# Designing an antibody against ribosomal protein bS18

Our target is bS18, a protein of the small subunit of the bacterial ribosome.

Target sequence: MMNSKKRQKLIRPVPRNCLFCNTKSEPDYKDVGILQKYVTERGKLLGRGRTGMCCKHQRRLARSVKHARHVALLPFVIRA

Starting antibody Fv: VH: QVQLQESGPGLVKPSETLSLTCTVSGYNKIGKPNINWIRQPFGKGLEWMGYIFDDGDAKFNPSLKNRVTISRDTSKNQFSLKLSSVTAADTAVYYCARHRKRLGLDYWGQGTTVTVSS VL: DIQMTQSPSSLSASVGDRVTITCRASQDIINILNWYQQKPGKAPKLLIYYDDYLHSGVPSRFSGSGSGTDYTFTISSLQPEDIATYFCQQIGYRPFTFGGGTKLEIK

Co-folded model of the target and the binder:
Amino acid sequence: MMNSKKRQKLIRPVPRNCLFCNTKSEPDYKDVGILQKYVTERGKLLGRGRTGMCCKHQRRLARSVKHARHVALLPFVIRA
Amino acid sequence: QVQLQESGPGLVKPSETLSLTCTVSGYNKIGKPNINWIRQPFGKGLEWMGYIFDDGDAKFNPSLKNRVTISRDTSKNQFSLKLSSVTAADTAVYYCARHRKRLGLDYWGQGTTVTVSS
Amino acid sequence: DIQMTQSPSSLSASVGDRVTITCRASQDIINILNWYQQKPGKAPKLLIYYDDYLHSGVPSRFSGSGSGTDYTFTISSLQPEDIATYFCQQIGYRPFTFGGGTKLEIK
Repeated sequence: MMNSKKRQKLIRPVPRNCLFCNTKSEPDYKDVGILQKYVTERGKLLGRGRTGMCCKHQRRLARSVKHARHVALLPFVIRA
Repeated sequence: QVQLQESGPGLVKPSETLSLTCTVSGYNKIGKPNINWIRQPFGKGLEWMGYIFDDGDAKFNPSLKNRVTISRDTSKNQFSLKLSSVTAADTAVYYCARHRKRLGLDYWGQGTTVTVSS
Repeated sequence: DIQMTQSPSSLSASVGDRVTITCRASQDIINILNWYQQKPGKAPKLLIYYDDYLHSGVPSRFSGSGSGTDYTFTISSLQPEDIATYFCQQIGYRPFTFGGGTKLEIK
């Protein structure tokens, strides 16, 4: 059924090798070591294309990074 | 303090099934252990064989998928490895090891040597 | 599978030397890489996780760095007790592959 209309709507598949699924763990705002791997030098959270995370864990990662910022464990996004 | 101990026969004949047990002590009420099985042929590198979570969910190295089974005895904090149809290439030291939340293999058993020989 | 290419396969150095071991991944592993020390007849011991995070109780002379596909493990001043084989491991993608190991000896 994928053959009736040719639109350029397909995008590159997101890699499906989520660290948190693989380890049955969850993002934790206190775990600065892992959270730091998912933010850029300027403090911006990496997108799913880079992280390979499932949708659920990407959202939880974002919440954990936001929480870590508010308790001063991680910096907010740096703007030049 | 978490301790892991591998046990099982040290000698297995070709074509038979290698069967090992990992016993976890000193810890099962703090976090849910994810038990990995890793093997190391003598003088060689390490190979991840698979893991099992406390809830019984297991994943295996694709290179071993059809030969390996990992299971848990929910009543005894014991984890089993079975490797079927063994050959001399399966001679190795076998380890069980645990991930912690910070995601390294931070607790290892002492290892048990299994030799596959006629 | 992500192939981890570790080099050198063996290394001799003098006490006090700076020692460097490398691992190259066949694709980006986003710094989700561990380093282990294995002494003869013993199980591996976790030294470094997430590329550069020192495990509890590990001396500060051990360090890691890197990004993307290229990762480096360093001993800043080699000690006699550091004789061992060292392995890297990626744990971002199943199967969780190890490097081939580096046997470190003292001259």

The site combines helical residues, including Leu19, Asn22, Thr23, Ile34, Lys37 and Tyr38, with loop residues such as Asn17, Lys24 and Asp28. Antibody residues carry H: (heavy) or L: (light) and are numbered sequentially along each chain; unprefixed residues are the target's.

Every structure and every change in binding here is computed, not measured. Each step modifies the best design so far, the template.

## H:Y51Q and L:Y53L

These tyrosines sit in CDR-H2 and CDR-L2, with no known contacts because the starting antibody has no reliable pose. Does replacing them give a stronger binder, a weaker one, or no change?

A stronger one, the prediction says, and it becomes the template. H:Gln51 grazes Asn22, while L:Leu53 rests against Gly33 and Ile34, a nonpolar patch that plausibly suits leucine. We cannot divide the credit.

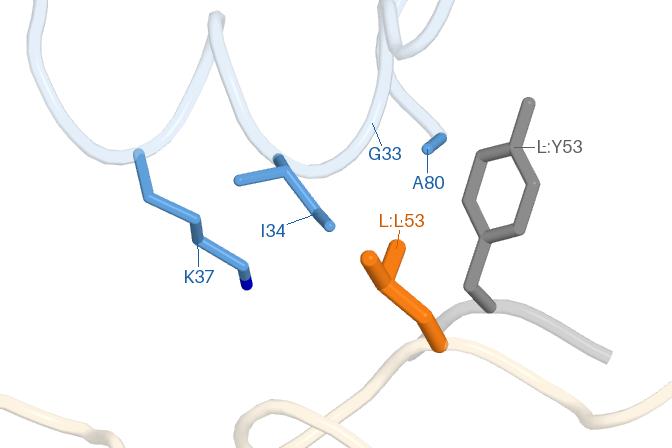
L:Y53L near Gly33 and Ile34, with the old side chain gray, the new one orange and target residues blue. The close-ups each come from a single predicted structure, whose polar contacts are dashed; some don't hold up in repeat predictions, and the text doesn't count them.

## H:F53R, H:D57Y and L:L53Y

In CDR-H2, H:Phe53 lies against Thr23 and Lys24, and H:Asp57 forms a salt bridge with Lys24. L:Leu53 covers Gly33 and Ile34. How do these replacements change binding?

They erode predicted binding severely, so the template stays. No dependable pose remains. Removing an acid and adding a positive charge beside Lys24 may be responsible, though any of the three could contribute.

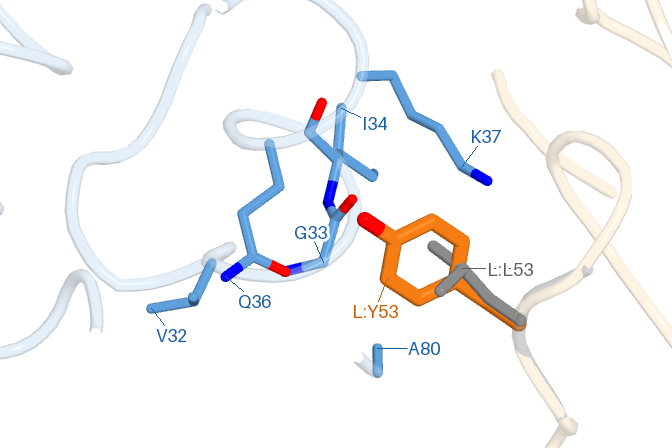
L:L53Y near Gly33 and Ile34, laid onto the template's pose.

## L:I30L and L:R94L

L:Ile30 in CDR-L1 touches Arg50 and Thr51, while L:Arg94 in CDR-L3 hydrogen-bonds to Asn22. What happens to binding strength with two leucines?

Predicted strength increases, and we keep both. L:Leu30 only brushes Arg50, Thr51 and Gly52; L:Leu94 meets Asn22 without those hydrogen bonds. The contacts do not explain the gain.

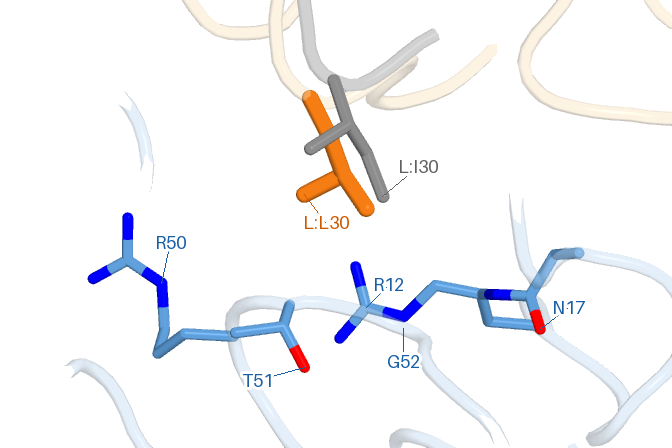
L:I30L near Arg50, Thr51 and Gly52.

## H:D55G, L:L30G and L:L53G

H:Asp55 in CDR-H2 pairs with Lys24, L:Leu30 skims Arg50 through Gly52, and L:Leu53 covers Gly33 and Ile34. Would a variant with three glycines outcompete the template?

No, it is predicted to lose badly, and we discard it. Its pose is uncertain. Glycine removes side chains and loosens loops, which probably costs too much across three positions.

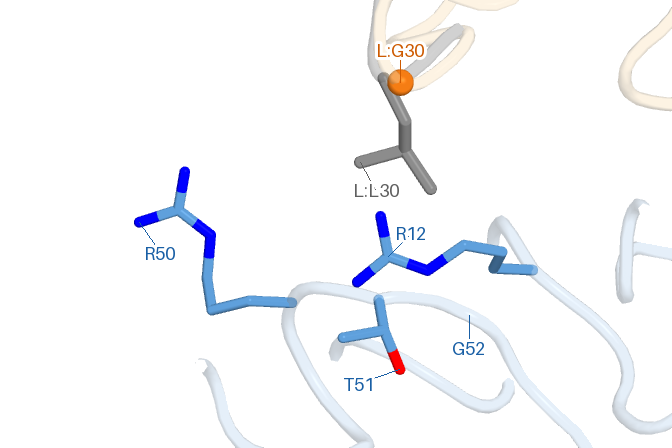
L:L30G near Arg50 and Thr51, laid onto the template's pose.

## L:Y93S

L:Tyr93 in CDR-L3 leans on Asn17. Is binding lost with serine?

No, it is predicted to be roughly preserved, and the template stays. Serine touches Pro15 and hydrogen-bonds to Asn17, perhaps compensating for the missing ring.

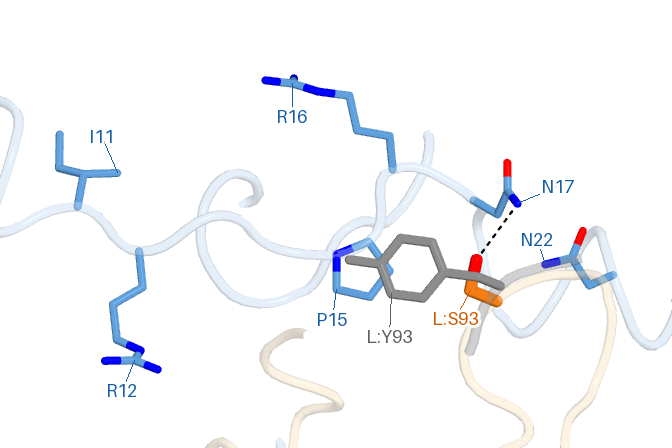
L:Y93S near Pro15 and Asn17.

## L:N31F

L:Asn31 in CDR-L1 makes no lasting target contact. With phenylalanine, is the binder stronger, weaker or unchanged?

Stronger, by prediction, and this is our new template. The ring lies against Lys37 and Tyr38, and L:Leu30 settles onto Thr51. Covering lysine's hydrocarbon stem and an aromatic neighbor apparently outweighs losing the hydrogen bond from L:Tyr50 to Tyr38.

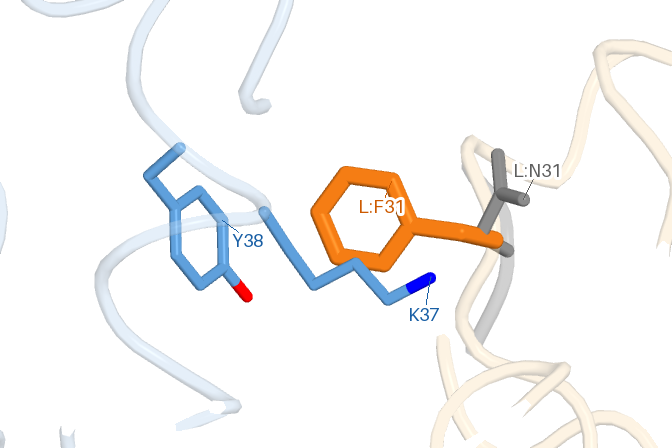
L:N31F near Lys37 and Tyr38.

## H:Q51Y

H:Gln51 now hydrogen-bonds to the backbone of Asn22. What does restoring tyrosine do?

It erodes predicted binding, so glutamine stays. Tyrosine keeps the bond and adds packing on Asn22, but H:Arg102 and L:Tyr49 both leave Ile34. The bulkier ring may shift the wider interface.

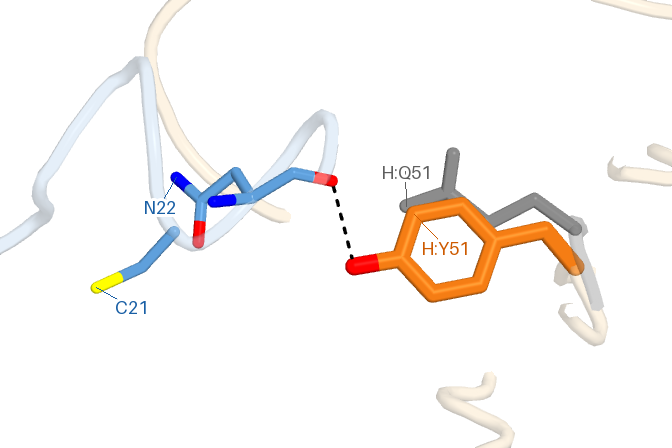
H:Q51Y near Cys21 and Asn22.

## L:D51S, L:G92F and L:Y93S

L:Asp51 in CDR-L2 forms a salt bridge with Lys37. In CDR-L3, L:Gly92 grazes Asn17 and Asn22, and L:Tyr93 rests on Asn17. What is the impact on binding strength?

It increases in the prediction, and all three carry forward. L:Ser51 scarcely reaches Lys37, but L:Phe92 packs against Asn17, and L:Ser93 hydrogen-bonds to Asn17 and the Arg16 backbone. L:Leu30 also gains Tyr38 and Leu46. A closer fit along this target loop may help, although L:Y93S alone was neutral earlier.

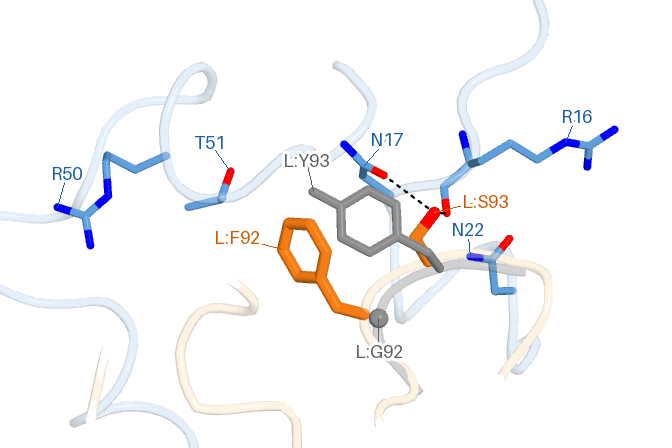
L:G92F and L:Y93S near Arg16, Asn17 and Asn22.

## H:F53A

H:Phe53 spans Thr23 and Lys24. Would the alanine variant outcompete the template?

No, it is expected to lose by a wide margin, so phenylalanine stays. Alanine touches only Lys24, and H:Arg102 loses its salt bridge to Asp28. A methyl group seems too small to support this region.

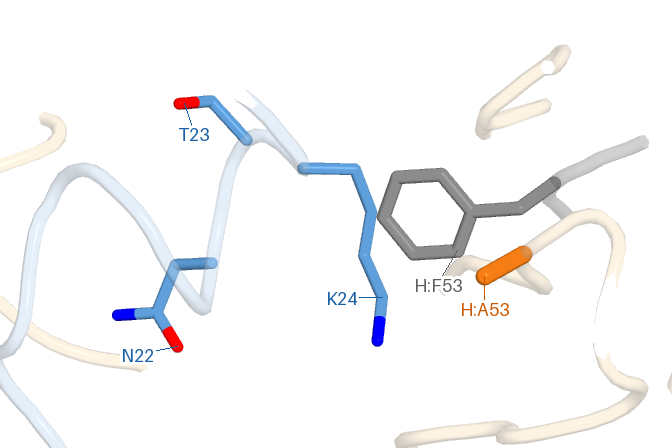
H:F53A near Thr23 and Lys24.

## H:Q51Y and H:K101R

H:Gln51 bonds to the Asn22 backbone, and H:Lys101 in CDR-H3 touches Ser25. Is binding lost when both are replaced?

Yes, predicted binding declines, and we keep neither. H:Arg101 gains salt bridges to Asp28 and Asp31, yet H:Arg102 leaves Phe20, L:Leu30 leaves Leu46, and L:Leu94 loses its backbone bond with Arg16. Given its earlier showing, tyrosine is the likelier cause.

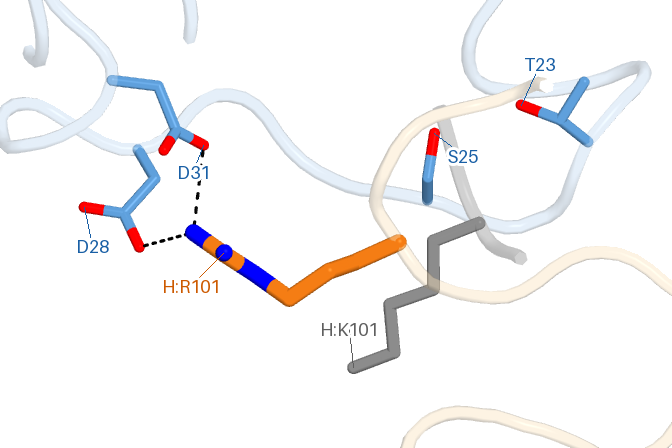
H:K101R near Ser25, Asp28 and Asp31.

## H:F53Y and L:Y50H

H:Phe53 covers Thr23 and Lys24. L:Tyr50 in CDR-L2 contacts Leu19, Ile34, Lys37 and Tyr38, again hydrogen-bonding to the last. Stronger, weaker or unchanged?

Much weaker, by prediction, so the template stands. H:Tyr53 keeps its packing and adds a bond to the Asn22 backbone, whereas L:His50 retains only Ile34. Histidine probably fills this pocket poorly, though neither replacement was tried alone.

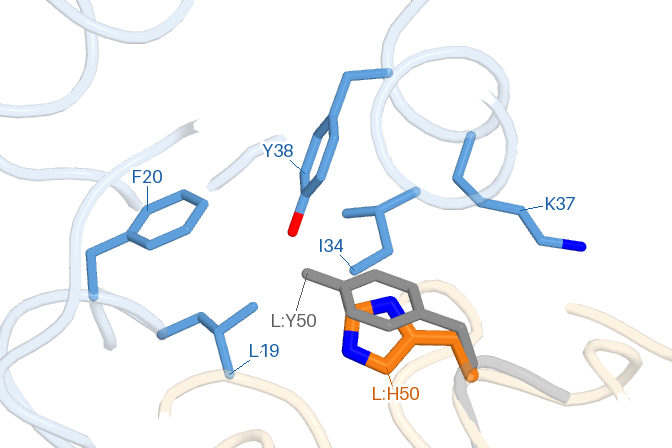
L:Y50H near Leu19, Ile34, Lys37 and Tyr38.

## H:H99N

H:His99 in CDR-H3 sits against Thr23. How does asparagine change binding?

It erodes modelled binding and is dropped. Asparagine hardly reaches Thr23, and H:Arg102 loses Phe20 and Asp28. The histidine ring may help position this antibody loop.

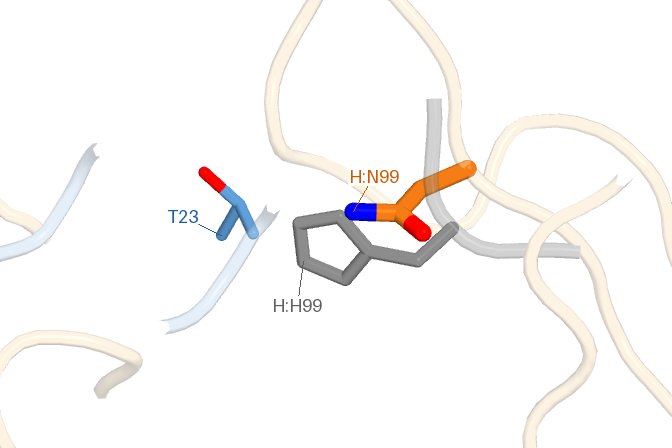
H:H99N near Thr23.

## L:F31D

L:Phe31 rests on Lys37. What does aspartate do to binding strength?

Predicted strength decreases sharply, so we retain phenylalanine. Aspartate only grazes Lys37, forming no salt bridge, and L:Leu30 loses Leu46. As asparagine also fared worse, this position seems to favor nonpolar bulk.

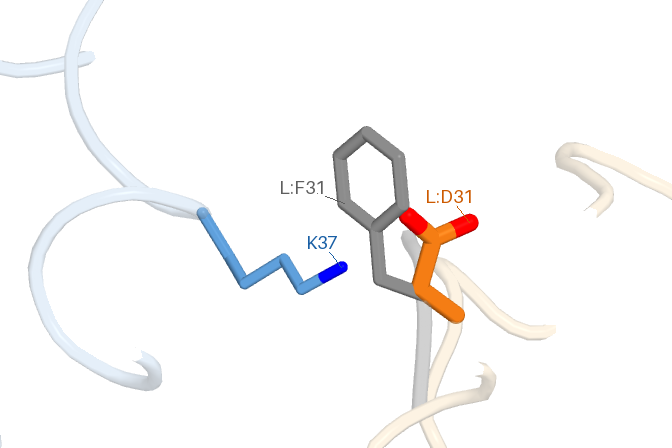
L:F31D near Lys37.

## H:Q51Y

H:Gln51 still holds the Asn22 backbone. Would tyrosine, as the sole replacement in this template, outcompete it?

No, it is predicted to lose, and glutamine remains. Tyrosine again bonds to and packs against Asn22, and H:Leu103 gains Leu19 and Thr23. However, H:Lys101 leaves Ser25 and H:Arg102 leaves Phe20 and Asp28, again suggesting disruption at a distance.

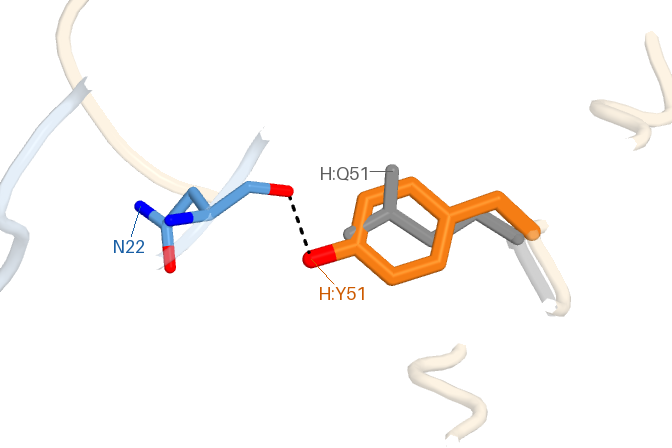
H:Q51Y near Asn22.

## H:K101R

H:Lys101 touches Ser25. Is binding lost with arginine alone?

No, it is predicted to be about preserved, and the template stays. The arginine's backbone hydrogen-bonds to Thr23. Either long, positive side chain seems acceptable, which further implicates tyrosine in the earlier pair.

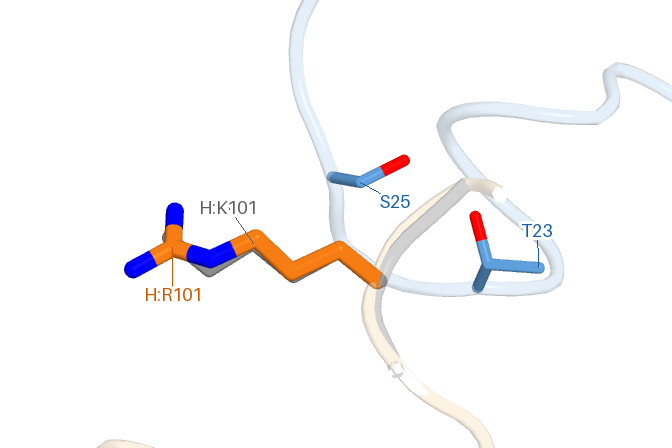
H:K101R near Thr23 and Ser25.

## H:K101P

Start again from H:Lys101 against Ser25. Is proline stronger, weaker or no different?

Weaker, the prediction says, so lysine stays. Proline still touches Ser25, but L:Leu30 loses Leu46 and Thr51, and L:Tyr50 loses its bond to Tyr38. Its rigid backbone or missing charge may alter how the antibody sits.

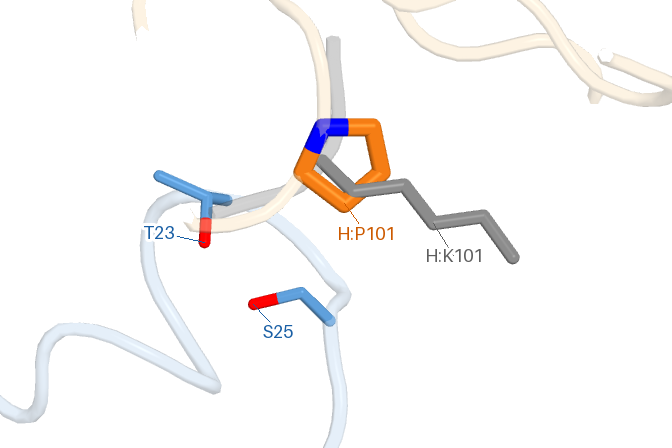
H:K101P near Thr23 and Ser25.

## What this target wants

The best design carries H:Y51Q, L:I30L, L:N31F, L:D51S, L:Y53L, L:G92F, L:Y93S and L:R94L. Its predicted binding far exceeds the starting antibody's, with moderate confidence in the interface.

Final sequence: VH: QVQLQESGPGLVKPSETLSLTCTVSGYNKIGKPNINWIRQPFGKGLEWMGQIFDDGDAKFNPSLKNRVTISRDTSKNQFSLKLSSVTAADTAVYYCARHRKRLGLDYWGQGTTVTVSS VL: DIQMTQSPSSLSASVGDRVTITCRASQDILFILNWYQQKPGKAPKLLIYYSDLLHSGVPSRFSGSGSGTDYTFTISSLQPEDIATYFCQQIFSLPFTFGGGTKLEIK

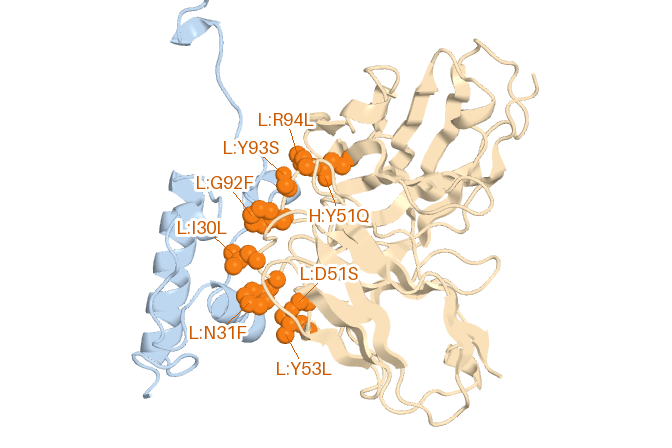
The final complex, with the target pale blue, the antibody pale orange and changed side chains as orange spheres.

On the light chain, the predictions favor aromatic and nonpolar cover: L:Tyr50 among Leu19, Ile34, Lys37 and Tyr38, L:Phe31 on Lys37, L:Leu53 on Gly33 and Ile34, and L:Leu30 reaching Tyr38 and Leu46. L:Phe92, L:Ser93 and L:Leu94 combine packing and hydrogen bonds along Arg16, Asn17 and Asn22.

On the heavy chain, they favor glutamine at H:51 against the Asn22 backbone, and rings at H:53 and H:99 against Thr23. Complementary charges complete the modelled interface: H:Asp55 and H:Asp57 meet Lys24, H:Arg102 meets Asp28 and Asp31, L:Asp28 meets Arg50, and L:Asp52 meets Lys37.

They disfavor shrinking the contacting rings at H:53, H:99 and L:31, stripping several contacts to glycine, proline at H:101 and tyrosine at H:51. Above all, they warn against judging a replacement by its own contacts, since a local gain can come with losses elsewhere.